Side-chain substitutions in a minibinder against a Mobiluncus DUF3168 protein

An exposed protein strand poses a chemical problem: its polar groups are already content in water, and a partner must repay every hydrogen bond it displaces. The site on this target, a DUF3168 domain-containing protein from Mobiluncus, combines such a strand with neighbouring helices and loops, and is rich in threonine, glutamate and glutamine.

Target sequence: MFTLEPARETARNLNTIFTRTQTRAIATLDPTEVTPGVHANRVIALVTAPDYTFTGTSVFEAEWEIWLIAPGAQDIETAWETLETTLEVFRQTYQVTQVKSATYQPANGASFPALICSFETVHTTNQ

Starting 65-residue minibinder: SSDLEINIYGIQSKKKLRKIVILLMEIAEELDKKGIEFYISVIPSPKVSDEALKKLKKILKILKQ

Predicted structure:
Amino acid sequence: MFTLEPARETARNLNTIFTRTQTRAIATLDPTEVTPGVHANRVIALVTAPDYTFTGTSVFEAEWEIWLIAPGAQDIETAWETLETTLEVFRQTYQVTQVKSATYQPANGASFPALICSFETVHTTNQ
Amino acid sequence: SSDLEINIYGIQSKKKLRKIVILLMEIAEELDKKGIEFYISVIPSPKVSDEALKKLKKILKILKQ
Repeated sequence: MFTLEPARETARNLNTIFTRTQTRAIATLDPTEVTPGVHANRVIALVTAPDYTFTGTSVFEAEWEIWLIAPGAQDIETAWETLETTLEVFRQTYQVTQVKSATYQPANGASFPALICSFETVHTTNQ
Repeated sequence: SSDLEINIYGIQSKKKLRKIVILLMEIAEELDKKGIEFYISVIPSPKVSDEALKKLKKILKILKQ
């Protein structure tokens, strides 16, 4: 239970932010949604499972690497600008500790420009 | 399900993060004593200065009353 809830919460939070700011982006945990999303001219914020570090019996830290994946635009400068705009919206909510340039390539598919955004969250639960 | 779910935004430094972890351990202990189910998330935010620490200290003070 606790292993999935932080990721679901992160995706919900990101989608709330993207909707409120009218950003053309969708957060998802499902990598099969990436290609259709970018083909619909949206940035996909792919939320992957975080790395957990446990402190005591009920406190844990989650270390995130969220992929911001741009549509493969005809113009690479436009893809980069779209990523930068989406990153600035993302950074309004999360204290990003590192951004890495990357290329996202699904199996047997085209590659897309991406940014990997790192941040940390802390949780406690007795469930 | 949880009786208490809280999302708290705002961690400014590694020093404050350590203080947050300690406060969460104390809050969890008090909630366990009371039999309350909980899920508390603290999410760093560049817009928030000391809000997370202030909220956690207030929660702990109320729980110890």

All structures and binding effects here are model predictions, not experimental findings. In the starting complex, the binder's second strand pairs with the backbone of target Val122, Thr124 and Asn126, and its first helix lies alongside. Substitutions are always in the binder, and each design is made from the baseline, meaning the best design so far.

1. Problem: Which way does predicted affinity move with Pro46Ile? Solution: Downward. Binder Pro46, in the loop after the second strand, rests against target Gln95, and with isoleucine the binder has no reliable placement. Proline's ring may hold the loop in a useful shape. The starting design remains the baseline.

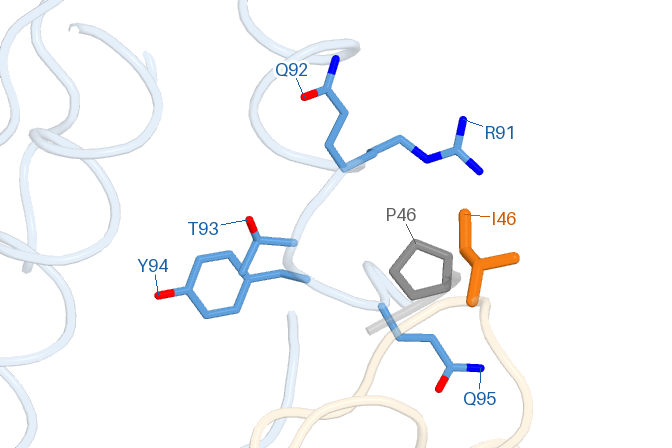
Pro46Ile near target Arg91 through Gln95, with the old side chain gray, the new one orange and target residues blue. Only one of the repeated predictions is pictured each time, with dashes for its possible hydrogen bonds; the description keeps to bonds found in a majority of the models.

2. Problem: Comment on whether Asn7Arg with Ile36Thr favours or disfavours binding. Solution: The pair is predicted to disfavour it. Binder Asn7, on the first strand, hydrogen-bonds to target Glu9, and binder loop residue Ile36 makes a backbone hydrogen bond to target Asn126. Arginine could in principle pair with glutamate, but the new complex is too uncertain to show this or to implicate either substitution.

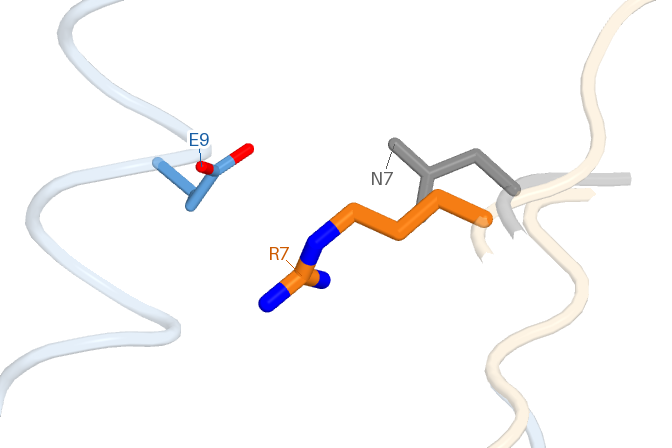
Asn7Arg beside target Glu9.

3. Problem: Does Asp32Glu undermine what the baseline already does well? Solution: No, it is predicted to build on it. On the binder's first helix, aspartate hydrogen-bonds to target Asn126, whereas glutamate lies against that residue. The extra methylene keeps the charge and may offer more packing surface. Binder Lys47 also gains contact with target Gln92. Asp32Glu is carried forward.

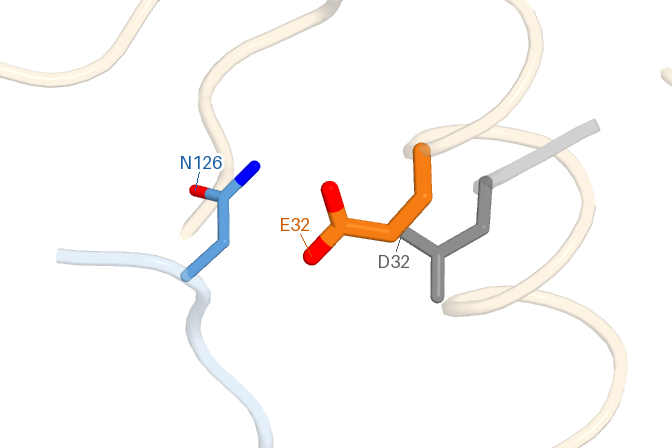
Asp32Glu beside target Asn126.

4. Problem: Would Ser2Asp with Ser41Asn be expected to raise or lower binding? Solution: Lower it, most likely, and by a lot. Binder Ser2, near the chain's start, grazes target Gln127, while binder Ser41, on the second strand, hydrogen-bonds to target Glu9 and His123. No dependable complex emerges. Asparagine may fit poorly where a small hydroxyl sits, but the added charge could also matter.

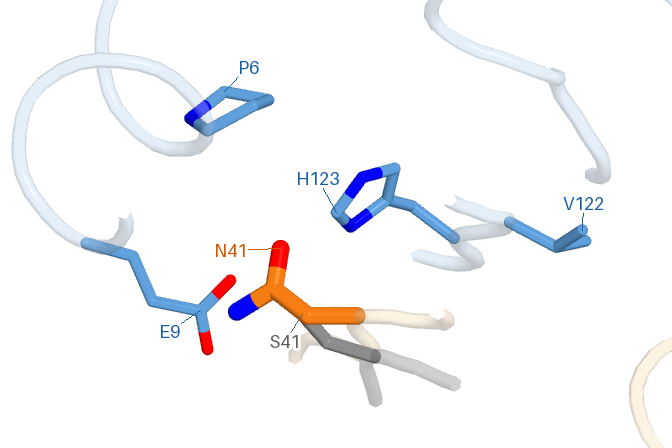
Ser41Asn laid onto the earlier design's pose, near target Pro6, Glu9, Val122 and His123.

5. Problem: Which way does predicted affinity move with Ala28Leu and Phe38Thr? Solution: Sharply downward. Binder Ala28, on the first helix, lightly touches target Ser58 and Thr124. Binder Phe38, on the second strand, lies across target Thr124, Thr125 and Asn126, with backbone hydrogen bonds to the latter two. The new arrangement is unresolved, so added bulk, the lost ring or both may be responsible.

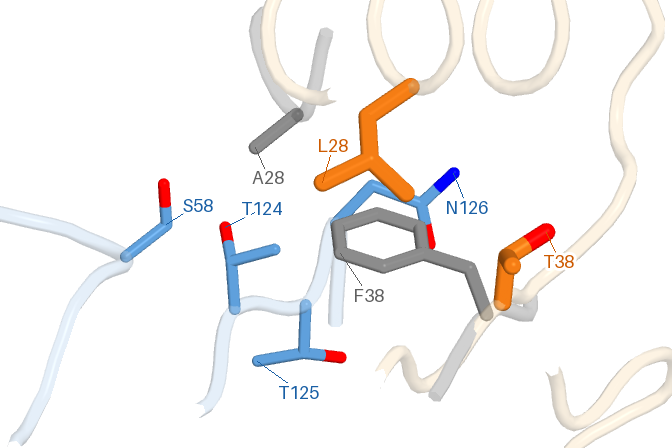
Phe38Thr and Ala28Leu with target Ser58, Thr124, Thr125 and Asn126.

6. Problem: Comment on whether Glu37Lys with Ser45Asn favours or disfavours binding. Solution: It disfavours binding in the model. Both are binder loop positions: Glu37 hydrogen-bonds to target Gln127, and Ser45 to the backbone of target Thr93. Reversing a charge and enlarging a small polar group could disturb these bonds, though the design yields no trustworthy geometry to check.

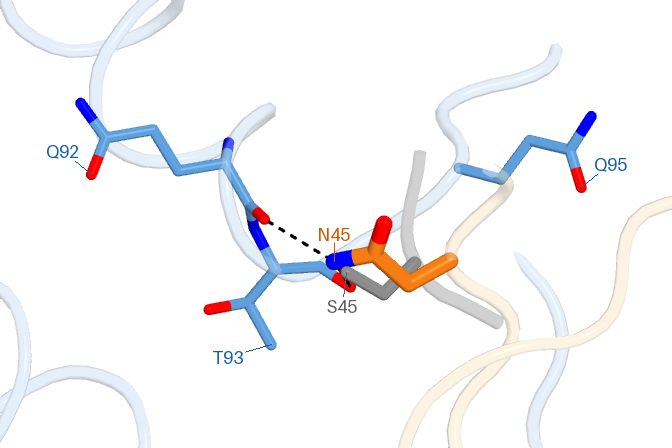
Ser45Asn near target Gln92, Thr93 and Gln95.

7. Problem: Does Ile40Leu with Lys47Asn undermine the baseline's strengths? Solution: Yes, predicted binding suffers greatly. Binder Ile40, on the second strand, pairs backbones with target Thr124 and packs against it, while binder loop residue Lys47 leans on target Gln92. The variant cannot be placed with confidence. Leucine lacks the beta branching that suits strands, and asparagine lacks lysine's reach, but their effects are not separated.

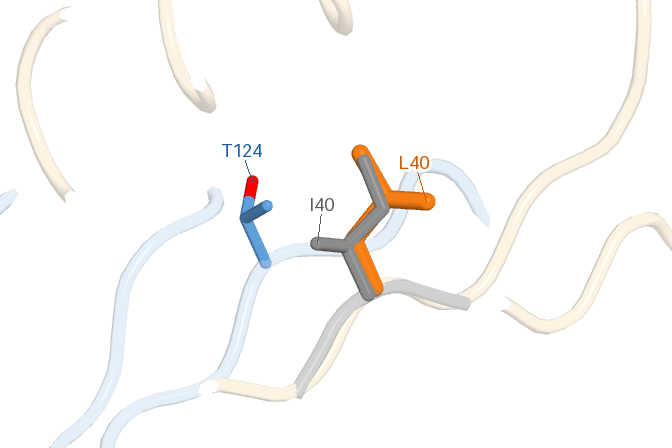
Ile40Leu beside target Thr124.

8. Problem: Relative to the baseline, would Val21Lys with Ile43Phe be expected to raise or lower binding? Solution: Raise it, most likely, and substantially. On the binder's first helix, Lys21 keeps valine's contact with target Val59 and adds a salt bridge to target Glu61. On its second strand, Phe43 keeps isoleucine's contacts with target Tyr94 and Thr121 and reaches target Pro6 and Glu9 too. Binder Tyr9 takes over hydrogen bonding to target Glu9 from binder Asn7 and Ser41. Charge pairing and broader packing may both help, but neither is tested alone. Both substitutions are carried forward.

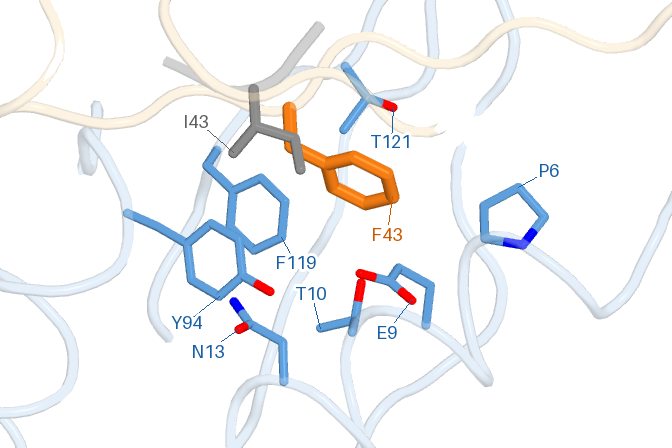
Ile43Phe among target residues including Pro6, Glu9, Tyr94 and Thr121.

9. Problem: In which direction do Ile11Met and Ile40Lys move computed affinity? Solution: Steeply downward. Binder Ile11, in a loop, only brushes target Gln95 and Glu120, whereas binder Ile40 sits within the strand pairing at target Thr124. No convincing pose results. Burying a charge there is a plausible cost, although methionine may contribute.

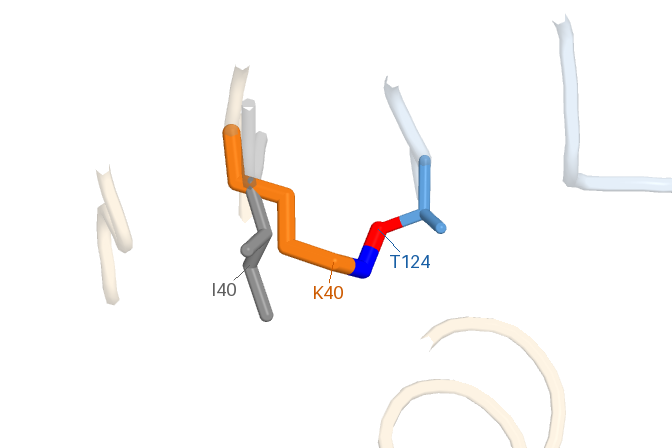
Ile40Lys beside target Thr124.

10. Problem: Comment on whether Ser2Asn favours or disfavours binding. Solution: It strongly disfavours predicted binding. In the current baseline, binder Ser2 hydrogen-bonds to target Gln127, but asparagine finds no lasting partner. Farther away, binder Phe43 loses target Pro6, and binder Pro44 gains contact with target Glu120 and Thr121. The interface may shift, though these changes hardly explain so large a drop.

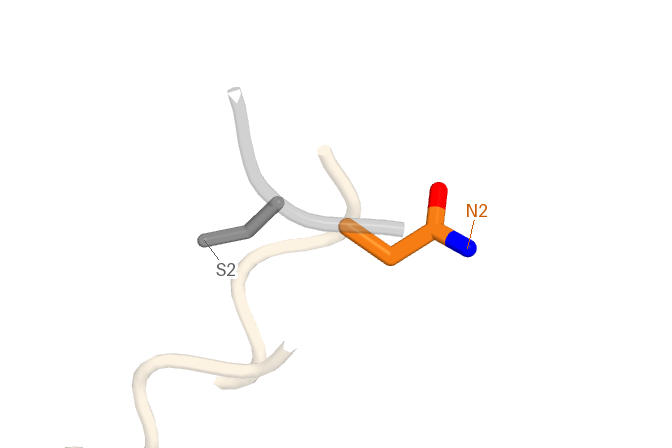
Ser2Asn, with the old binder laid onto the new pose and no target residue near enough to draw.

11. Problem: Does Ile11Ser undermine what the baseline achieves? Solution: No, it improves predicted binding. Isoleucine in this binder loop skims target Gln95 and Glu120, and serine skims only Gln95. The gain appears elsewhere, as binder Pro44 forms a backbone-to-backbone hydrogen bond with target Gln95. A smaller, polar residue may let the neighbouring strand settle. Ile11Ser is carried forward.

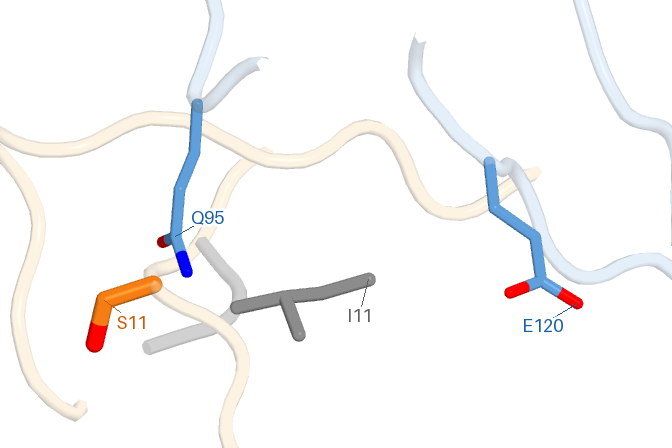
Ile11Ser near target Gln95 and Glu120.

12. Problem: Would Ala28Leu alone be expected to raise or lower binding? Solution: Lower it considerably, most likely. Binder Ala28 just reaches target Ser58 and Thr124, and leucine leaves the docking uncertain. The helix probably has little room here for more than a methyl group. This substitution could suffice to explain design 5, though that does not clear Phe38Thr.

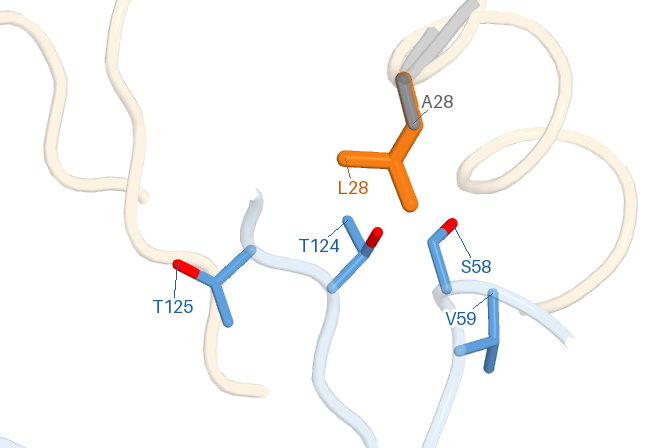
Ala28Leu laid onto the earlier design's pose, near target Ser58, Val59, Thr124 and Thr125.

13. Problem: Which way does predicted affinity move with Tyr39Arg and Pro44Ser? Solution: Far downward. On the binder's second strand, Tyr39 covers target Thr3, Pro6, His123 and Thr125. Arginine keeps only Thr125 of these, while forming salt bridges with target Glu5 and Glu9. Binder Ser44 hydrogen-bonds to the backbone of target Glu120, giving up proline's backbone bond to target Gln95 and its packing against target Gln95 and Phe119. The new polar bonds apparently cannot repay the combined losses.

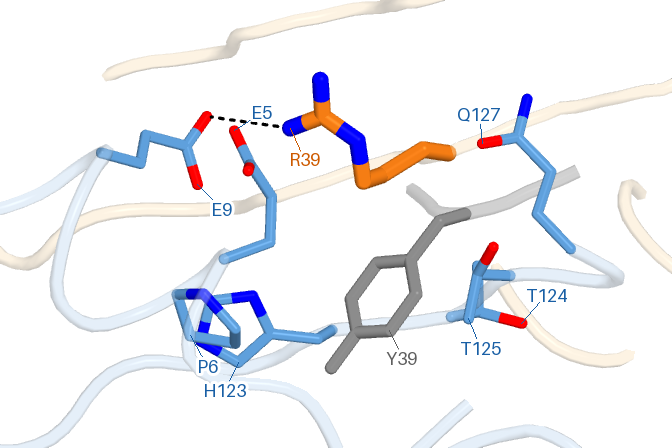
Tyr39Arg among target residues including Glu5, Pro6, Glu9, His123 and Thr125.

14. Problem: Comment on whether Lys21Arg favours or disfavours binding. Solution: It is predicted to disfavour it heavily. Binder Arg21 retains contact with target Val59 and the salt bridge to target Glu61, but no longer packs against that glutamate. Binder Pro44 loses its backbone bond to target Gln95, while binder Tyr39 picks up target Phe2. Since the charge is unchanged, the broad guanidinium group may fit less well than lysine's compact tip.

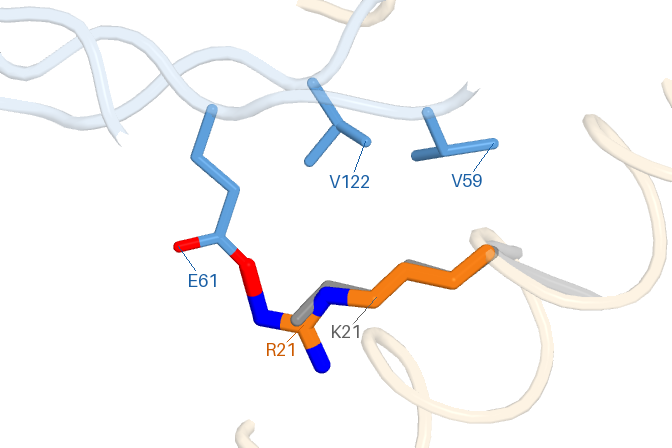
Lys21Arg with target Val59, Glu61 and Val122.

15. Problem: Does Lys21Arg with Leu24Phe undermine the baseline? Solution: Yes, severely, according to the prediction. Binder Leu24 rests on target Val122 and Thr124, one helical turn from the lysine that pairs with target Glu61. The variant has no well-defined position on the target. Phenylalanine might crowd the strand, but Lys21Arg is already costly alone, so the ring's own effect is unknown.

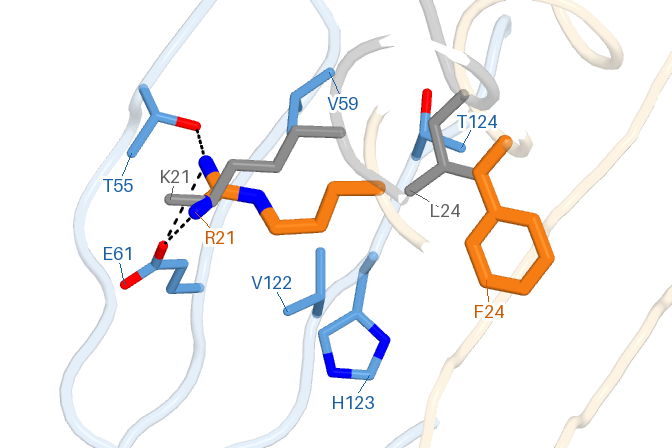
Lys21Arg and Leu24Phe near target residues including Val59, Glu61, Val122 and Thr124.

16. Problem: Relative to the baseline, would Pro44Ile be expected to raise or lower binding? Solution: Lower it, most likely by a wide margin. Binder Pro44 nestles against target Gln95 and Phe119 and bonds to the former's backbone, while isoleucine gives no credible complex. Hydrophobicity seems insufficient, and proline's constrained shape may be what counts, which also fits design 13.

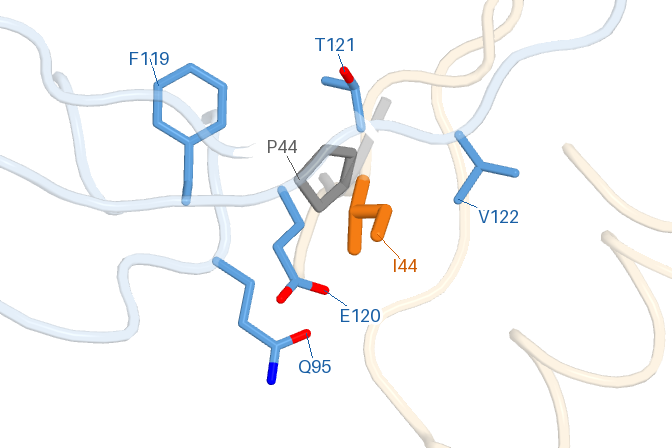
Pro44Ile with target Gln95 and Phe119 through Val122.

17. Problem: Where does modelled affinity go with Phe38Val and Tyr39Thr? Solution: Sharply downward. These adjacent binder rings together cover target Thr3, Pro6 and His123 through Asn126. Valine and threonine both suit strands, yet no reliable binding mode appears. Lost aromatic surface is a likely cause, with each position's share unknown.

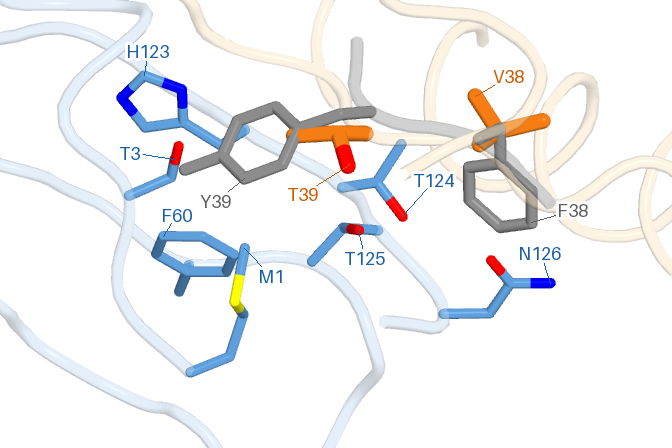
Phe38Val and Tyr39Thr laid onto the earlier design's pose, near target residues including Thr3 and His123 through Asn126.

18. Problem: Comment on whether Ser11Asn favours or disfavours binding. Solution: It disfavours predicted binding. Binder Ser11 scarcely meets target Gln95, whereas asparagine hydrogen-bonds to it, and binder Tyr9 gains contact with target Asn13. These added contacts do not explain the decline. As serine also outperforms isoleucine, the loop may simply prefer a small residue.

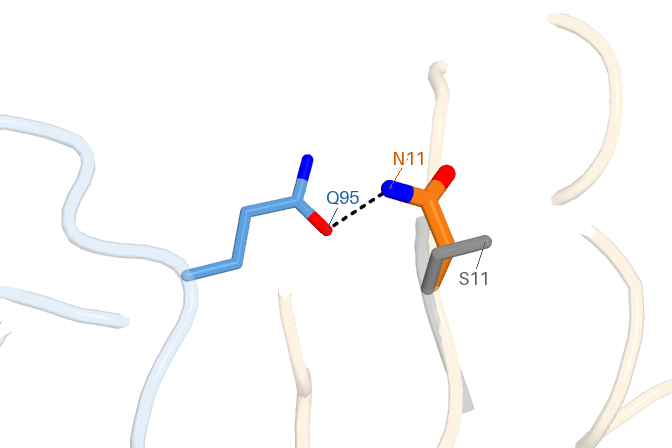
Ser11Asn beside target Gln95.

The best design overall is design 11, which carries Ile11Ser, Val21Lys, Asp32Glu and Ile43Phe and is predicted to bind far better than the start.

Final sequence: SSDLEINIYGSQSKKKLRKIKILLMEIAEELEKKGIEFYISVFPSPKVSDEALKKLKKILKILKQ

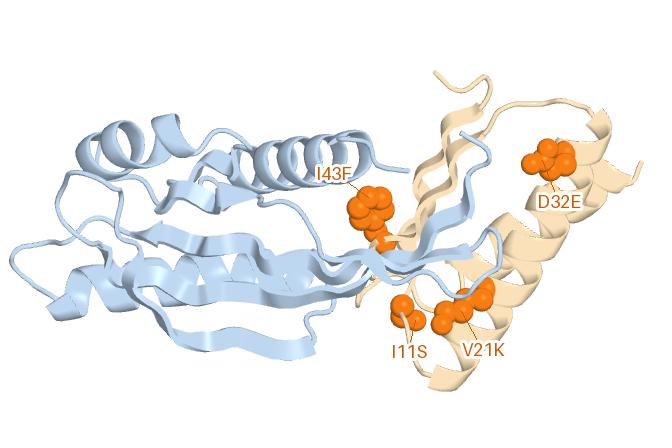
The whole final complex, with the target pale blue, the binder pale orange and side chains that differ from the start as orange spheres.

Against this target, the predictions favour a binder strand whose Phe38, Ile40 and Val42 pair with the backbone of target Asn126, Thr124 and Val122. The preferred strand has aromatic rings at binder positions 38, 39 and 43, isoleucine at 40 and serine at 41, although the evidence for each comes from paired substitutions. Single substitutions support binder Pro44 and Pro46 beside target Gln95, and small serines at binder positions 2 and 11.

On the binder's first helix, the predictions favour lysine at 21 facing target Glu61, alanine at 28 and glutamate at 32 against target Asn126, with leucine retained at 24. They argue against bulk at 28, arginine at 21, replacing either proline, and trading close packing for extra salt bridges or hydrogen bonds on the assumption that these must help.